Biochemist: A tyrosine on one of the target's helices sits among several side chains of an 89-residue minibinder. The target is a phage protein from Romboutsia, possibly just one domain of it.

Target sequence: MLEKLSQIRKDAYLEYLALSYRLRDDRNMFAEDKERLKKQAYKKYKDLEEEIDEIEFAIEMEELHNSRPVDVQI

Starting binder: SSKLSELIEELEKALEAIDKLTDKAESPAEFIKIADKLFDAAESMQEIEDEFDENDDDDIYDEVEEASDMLQDALYNFFDKRGPYQANN

Structure prediction before any mutation:
Amino acid sequence: MLEKLSQIRKDAYLEYLALSYRLRDDRNMFAEDKERLKKQAYKKYKDLEEEIDEIEFAIEMEELHNSRPVDVQI
Amino acid sequence: SSKLSELIEELEKALEAIDKLTDKAESPAEFIKIADKLFDAAESMQEIEDEFDENDDDDIYDEVEEASDMLQDALYNFFDKRGPYQANN
Repeated sequence: MLEKLSQIRKDAYLEYLALSYRLRDDRNMFAEDKERLKKQAYKKYKDLEEEIDEIEFAIEMEELHNSRPVDVQI
Repeated sequence: SSKLSELIEELEKALEAIDKLTDKAESPAEFIKIADKLFDAAESMQEIEDEFDENDDDDIYDEVEEASDMLQDALYNFFDKRGPYQANN
């Protein structure tokens, strides 16, 4: 699952980059519209990155939890 | 500088290889590997652009722009070819 999340993050970055190239070459679009679309794509990438970071943190905390010694035994 | 020219040449070779892989790819797994290589190429391009900002060399500017155009073309080719193999239809 972590490998799939890494692929999703990389795809989002590449989509943002491709959009940035298209906007760079567009001569008919207002600068405000270009900036809005670029920010939207970058935010999508950053939101995914943050979600992946949260998932990785949750996995790490779960590993700590599972290794916790529970030593109330008979 | 010769370091920047080496980085550009290395990136251009990588982009040529990426395009060949993209043209031949027939499976989602192949496109995942190509996306990995494209991501690395994009990082290299960013490094080249960052280092270029400190130099005032018209010849190097043309090479940097050419590499950027090759990355742009490789990205467009990648998304165009991958489209049928994505669940995004």

Structural biologist: That tyrosine is Y21. The binder's helix 3 lies against it and reaches target R24 and D25, while helix 2 meets target Q7, K10, Y13 and L14. These structures and binding effects are all computed, not measured, and may be mistaken.

Biochemist: Each step mutates the best binder so far, the parent. Does F39→N + F78→V gain or lose affinity?

Structural biologist: It is predicted to lose a great deal. Binder F39, on helix 2, rests against target K10 and Y13, while F78, on helix 3, has no steady target contact. The variant cannot be placed reliably. Asparagine offers little nonpolar surface, but either mutation could be responsible.

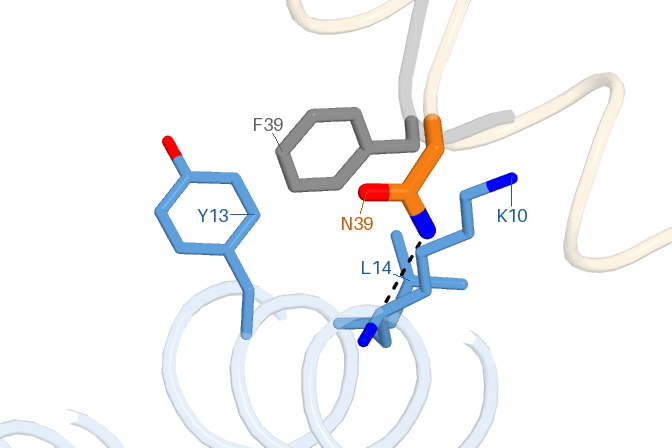
F39→N beside target K10, Y13 and L14, with the old side chain gray, the new one orange and the target's residues blue. Throughout, dashed lines are the polar contacts of just the one model drawn; some don't hold up in repeat predictions, and the text doesn't count them.

Biochemist: Is F39→R + L71→W likely to harm binding?

Structural biologist: Yes, severely, the prediction says. Again no dependable binding position emerges. Arginine would bring positive charge near target K10, and tryptophan might crowd the spot where binder L71 meets target Y21. The starting design remains the parent.

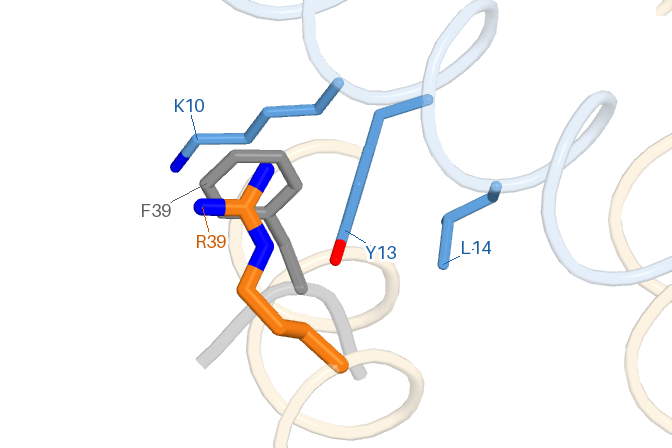
F39→R with target K10, Y13 and L14.

Biochemist: Characterise the effect of Q72→L.

Structural biologist: Unfavourable: predicted binding suffers. Q72, on helix 3, lies against target Y21 and hydrogen-bonds to R24 and D25. Leucine touches Y21 and A18 but cannot form those bonds. Binder S68 also loses its hydrogen bonds to Y21, and D69 its salt bridge to R24. New bonds from binder E49 to those two target residues apparently fail to compensate.

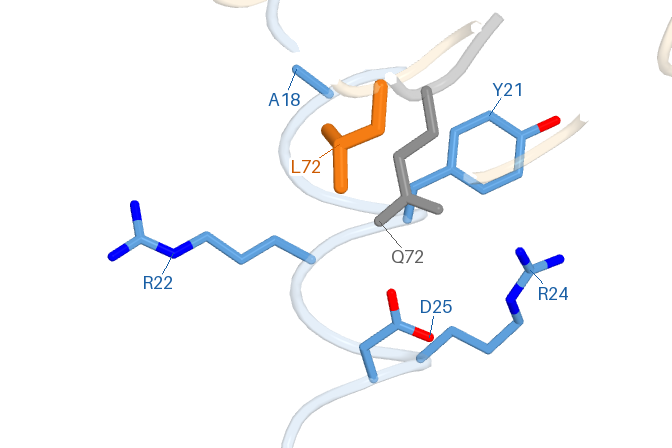
Q72→L with target A18, Y21, R24 and D25.

Biochemist: Does A35→K weaken or strengthen the grip?

Structural biologist: It strengthens the modelled grip. Alanine, on helix 2, only grazes target D11 and L14. Lysine stretches along Q7, K10, D11 and L14, hydrogen-bonding to Q7 and forming a salt bridge with D11. Binder D36 gains a bond to Q7 too. A long chain with a positive tip seems to suit this partly nonpolar, partly acidic patch. This becomes the parent.

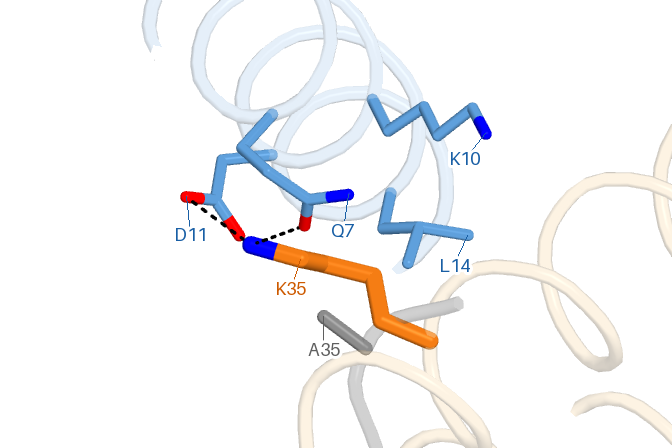
A35→K with target Q7, K10, D11 and L14.

Biochemist: Is Q72→K + Y76→F an upgrade over the parent?

Structural biologist: Yes, a predicted upgrade, and both mutations carry forward. K72 stays against target Y21, giving up glutamine's hydrogen bonds and bringing its charge close to the similarly charged R24. F76, a turn further along, lacks the hydroxyl that bonded to the backbone of target R22, and rests against A18 and R22. Binder L71 loses touch with Y21. These contacts don't readily explain the gain.

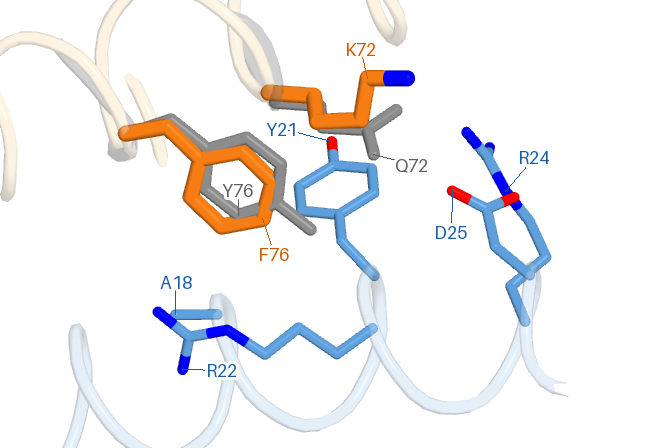
Q72→K + Y76→F with target A18, Y21, R22, R24 and D25.

Biochemist: Is S68→T + K72→T worth synthesizing for tighter binding?

Structural biologist: No, it is expected to bind far worse. Both threonines touch target Y21, but the hydrogen bonds from S68 vanish, as do the salt bridge from binder D69 to R24 and the contact from binder F79 to A18. Two short, branched side chains may seat helix 3 poorly.

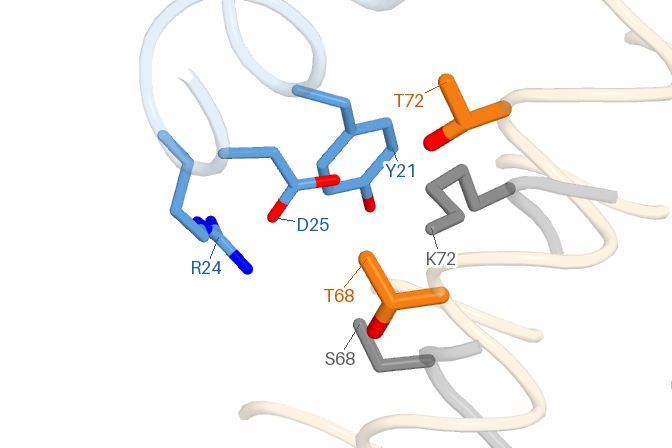
S68→T + K72→T with target Y21, R24 and D25.

Biochemist: Does L38→I + K72→L gain or lose affinity?

Structural biologist: It loses heavily in the prediction. Position 38, on helix 2, still touches target L14, and position 72 still touches Y21. However, binder S68 and D69 lose their bonds to Y21 and R24, just as with Q72→L. That repetition points to leucine at 72, although isoleucine may add to the damage.

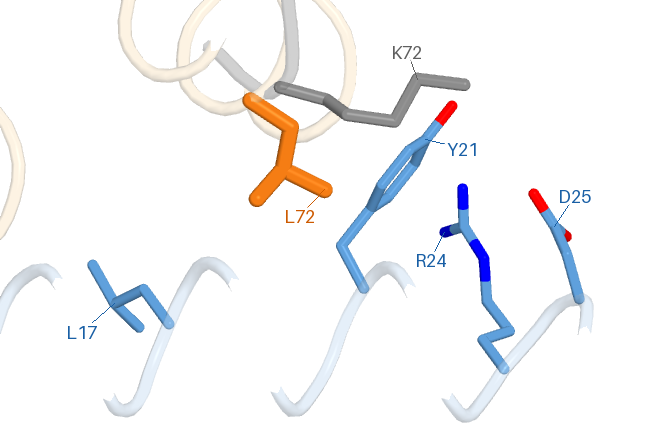
K72→L with target L17, Y21, R24 and D25.

Biochemist: Is Q46→H likely to be harmful?

Structural biologist: No, it is predicted to be neutral. Q46, on helix 2, only brushes target Y13, and histidine makes no lasting contact, so there seems little to lose. The parent keeps Q46.

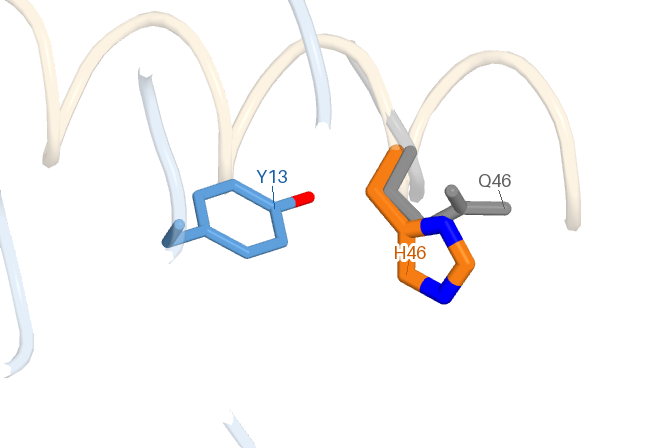
Q46→H with target Y13.

Biochemist: What is the effect of A42→G + E43→K?

Structural biologist: Favourable: predicted binding improves. On helix 2, A42 rests against target Y13, whereas glycine hydrogen-bonds to it through the backbone. E43 has no steady partner, but lysine lies along Y13 and hydrogen-bonds to target Y45. Binder F39 now reaches Y45 as well, though L71 loses target L17. Removing the methyl may let the helix settle closer, but the credit belongs to the pair. This is the new parent.

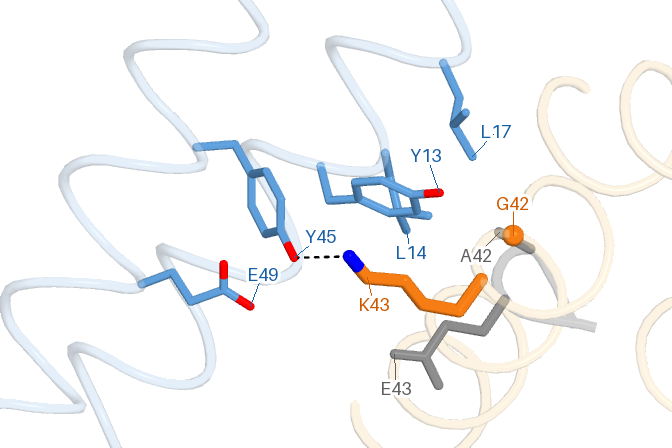
A42→G + E43→K with target Y13, L17, Y45 and E49.

Biochemist: Does D36→A + L75→I weaken or strengthen the grip?

Structural biologist: Neither, the computed grip is essentially unchanged. Alanine still touches target K10, but loses aspartate's salt bridge to it and hydrogen bond to Q7. L75, on helix 3, spans target L14, L17, A18 and Y21, while isoleucine keeps only L17 and A18. Binder K72 also loses a salt bridge it makes with D25 in the parent. The contacts don't explain why so much is tolerated. The parent stays.

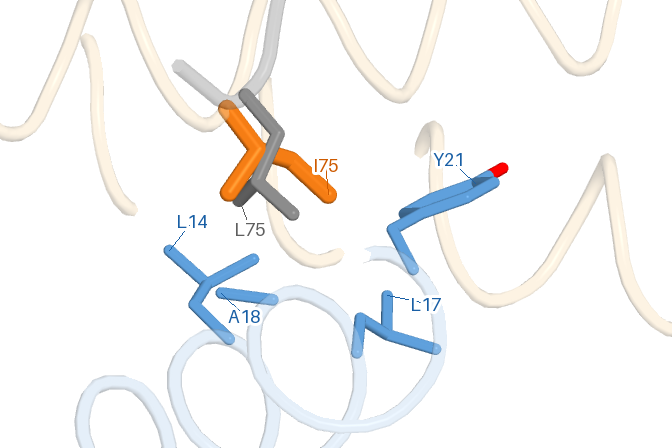
L75→I with target L14, L17, A18 and Y21.

Biochemist: Is K35→Y + D36→E an upgrade?

Structural biologist: No, a steep predicted downgrade. Tyrosine still covers target K10, D11 and L14 and hydrogen-bonds to Q7 and D11, but cannot replace lysine's salt bridge to D11. E36 only skims K10, without aspartate's bonds, and binder F39 loses target Y45. The lost charge pairs could account for it.

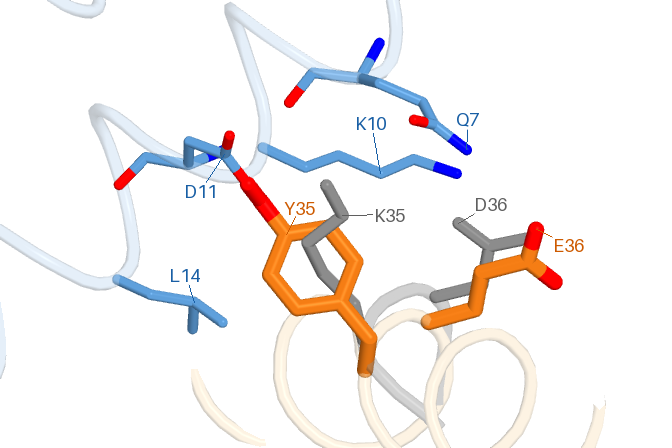
K35→Y + D36→E with target Q7, K10, D11 and L14.

Biochemist: Is L38→N + F39→V worth making?

Structural biologist: No, predicted binding is much worse, and the binder's placement becomes uncertain. In the parent, L38 covers target L14 and F39 spans K10, Y13 and Y45. A polar asparagine and a small valine would plausibly strip away much of that nonpolar contact.

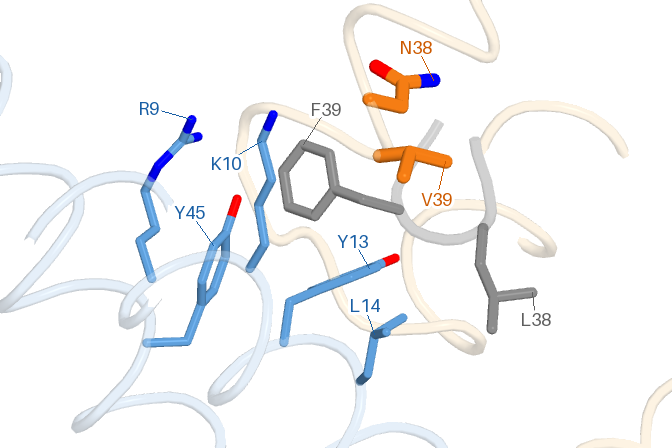
L38→N + F39→V, overlaid on the parent's pose, with target K10, Y13, L14 and Y45.

Biochemist: Does L38→E + F76→L gain or lose affinity?

Structural biologist: It is predicted to lose affinity. Glutamate still touches target L14, but puts a charge against a greasy side chain. F76 lies against target A18 and Y21 in this parent, whereas leucine holds no steady contact, and binder L75 slips off A18. Either mutation could be costly.

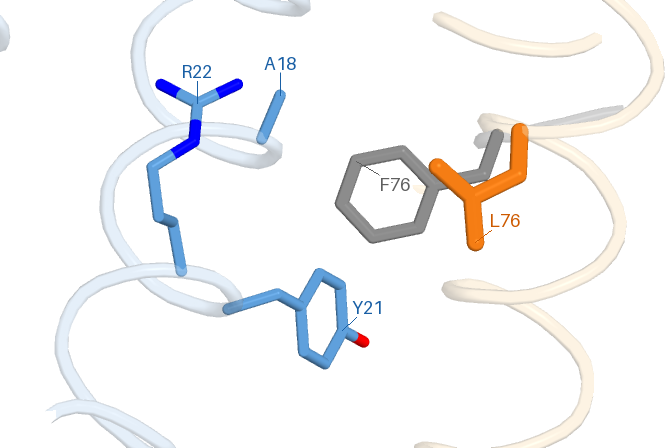
F76→L with target A18, Y21 and R22.

Biochemist: Is D36→E + S68→W likely to harm binding?

Structural biologist: Yes, the predicted harm is large. E36 keeps aspartate's bonds to target Q7 and K10. Tryptophan retains the backbone hydrogen bond to Y21 and leans against Y21 and R24, but loses serine's other bond to Y21. Its bulk is the likelier problem, despite the added contact.

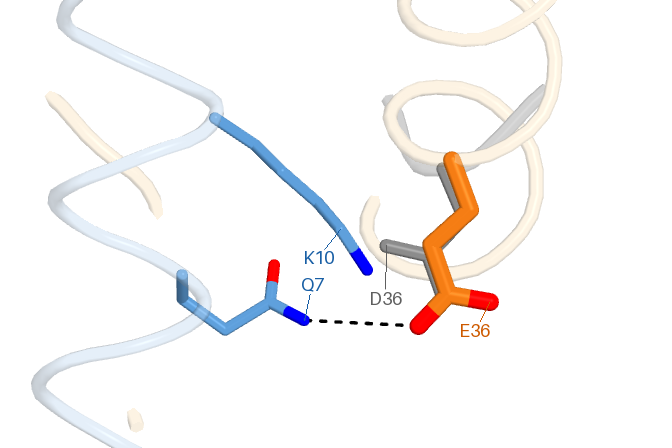
D36→E with target Q7 and K10.

Biochemist: Characterise D36→A on its own.

Structural biologist: Neutral: predicted binding is about the same. The bonds to target Q7 and K10 give way to simple contact with K10, and binder K35 no longer rests against Q7. Water may compete well for those bonds, leaving them little net value. The parent keeps D36.

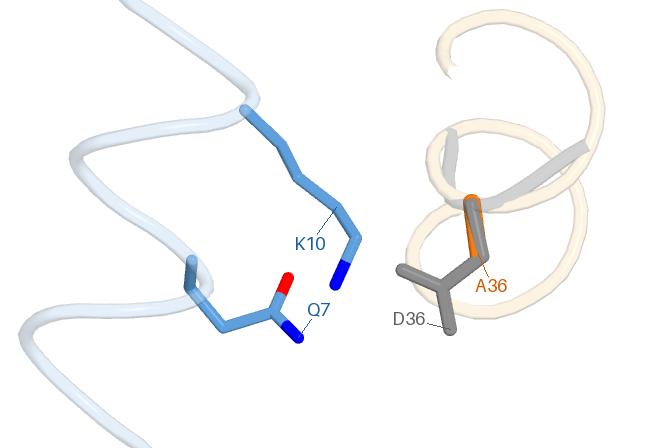
D36→A with target Q7 and K10.

Biochemist: Does I32→D weaken or strengthen the grip?

Structural biologist: Neither, according to the prediction. Both side chains only graze target Q7 from helix 2, so this position seems too peripheral for the change in chemistry to matter. I32 stays.

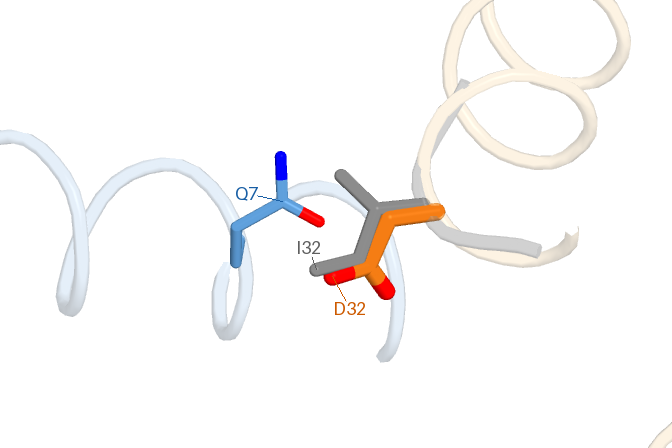
I32→D with target Q7.

Biochemist: Is D36→E alone an upgrade?

Structural biologist: No, it is a predicted sideways move, and the parent stands. Glutamate preserves the hydrogen bond to target Q7 and the salt bridge to K10. Since it is harmless alone, the earlier losses probably come from its partners, K35→Y and S68→W, or from how they combine with it.

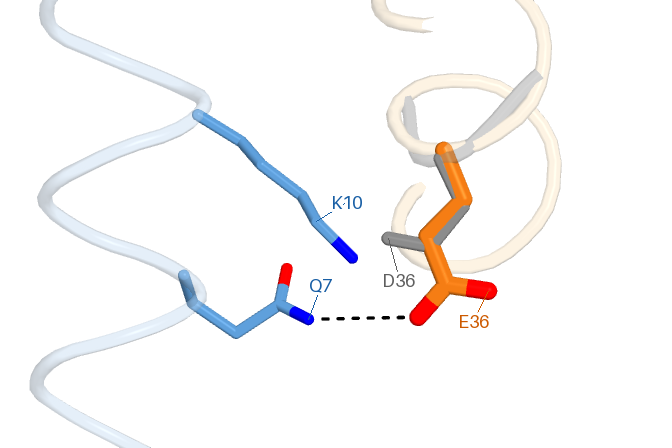
D36→E with target Q7 and K10.

Biochemist: Is F39→L + F78→L worth synthesizing?

Structural biologist: No, it is expected to bind far worse, with no trustworthy placement on the target. Leucine is nonpolar, but may not match the ring's reach across target K10, Y13 and Y45. Binder F78 hardly meets target L14, though it could support the binder's own fold, so the cause remains shared or uncertain.

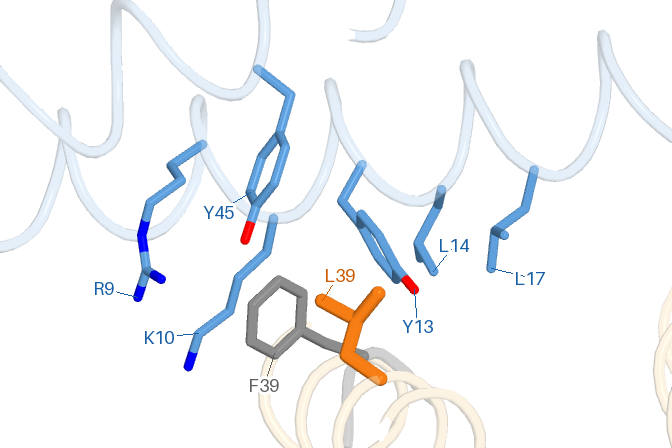
F39→L, overlaid on the parent's pose, with target K10, Y13, L14 and Y45.

Biochemist: Which design comes out best overall?

Structural biologist: The one carrying A35→K + A42→G + E43→K + Q72→K + Y76→F. It is predicted to bind far better than the start, with a confidently modelled interface.

Final binder: SSKLSELIEELEKALEAIDKLTDKAESPAEFIKIKDKLFDAGKSMQEIEDEFDENDDDDIYDEVEEASDMLKDALFNFFDKRGPYQANN

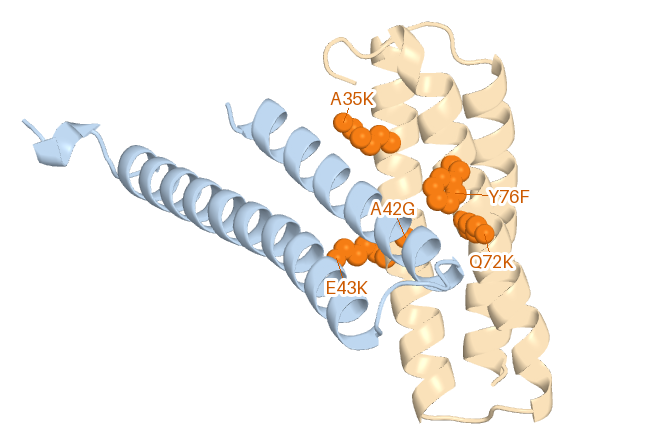
The final complex, with the target pale blue, the binder pale orange and the side chains that differ from the start as orange spheres.

Biochemist: What does this target want from a binder?

Structural biologist: The predictions favor a nonpolar centre with well-placed polar ends. Binder L38, L75, F76 and F79 cover the strip formed by target L14, L17, A18 and Y21, while F39 meets K10, Y13 and Y45. Every variant lacking F39 fares far worse, though each has a second mutation.

On helix 2, they favor lysine at 35 to pair with target D11, the only gain traced to a single mutation, and glycine at 42 together with lysine at 43 beside target Y13 and Y45. On helix 3, they favor a small serine at 68 bonding to target Y21, and a long, polar-tipped residue at 72, where lysine reaches D25 and works in combination with F76. Binder D69 and R82 supply salt bridges to target R24 and D11.

Positions 32, 36 and 46 tolerate the replacements tried. The predictions argue against leucine at 72 and, less directly, against tyrosine at 35, branching or bulk at 68, a polar residue at 38, and giving up the rings at 39 and 76.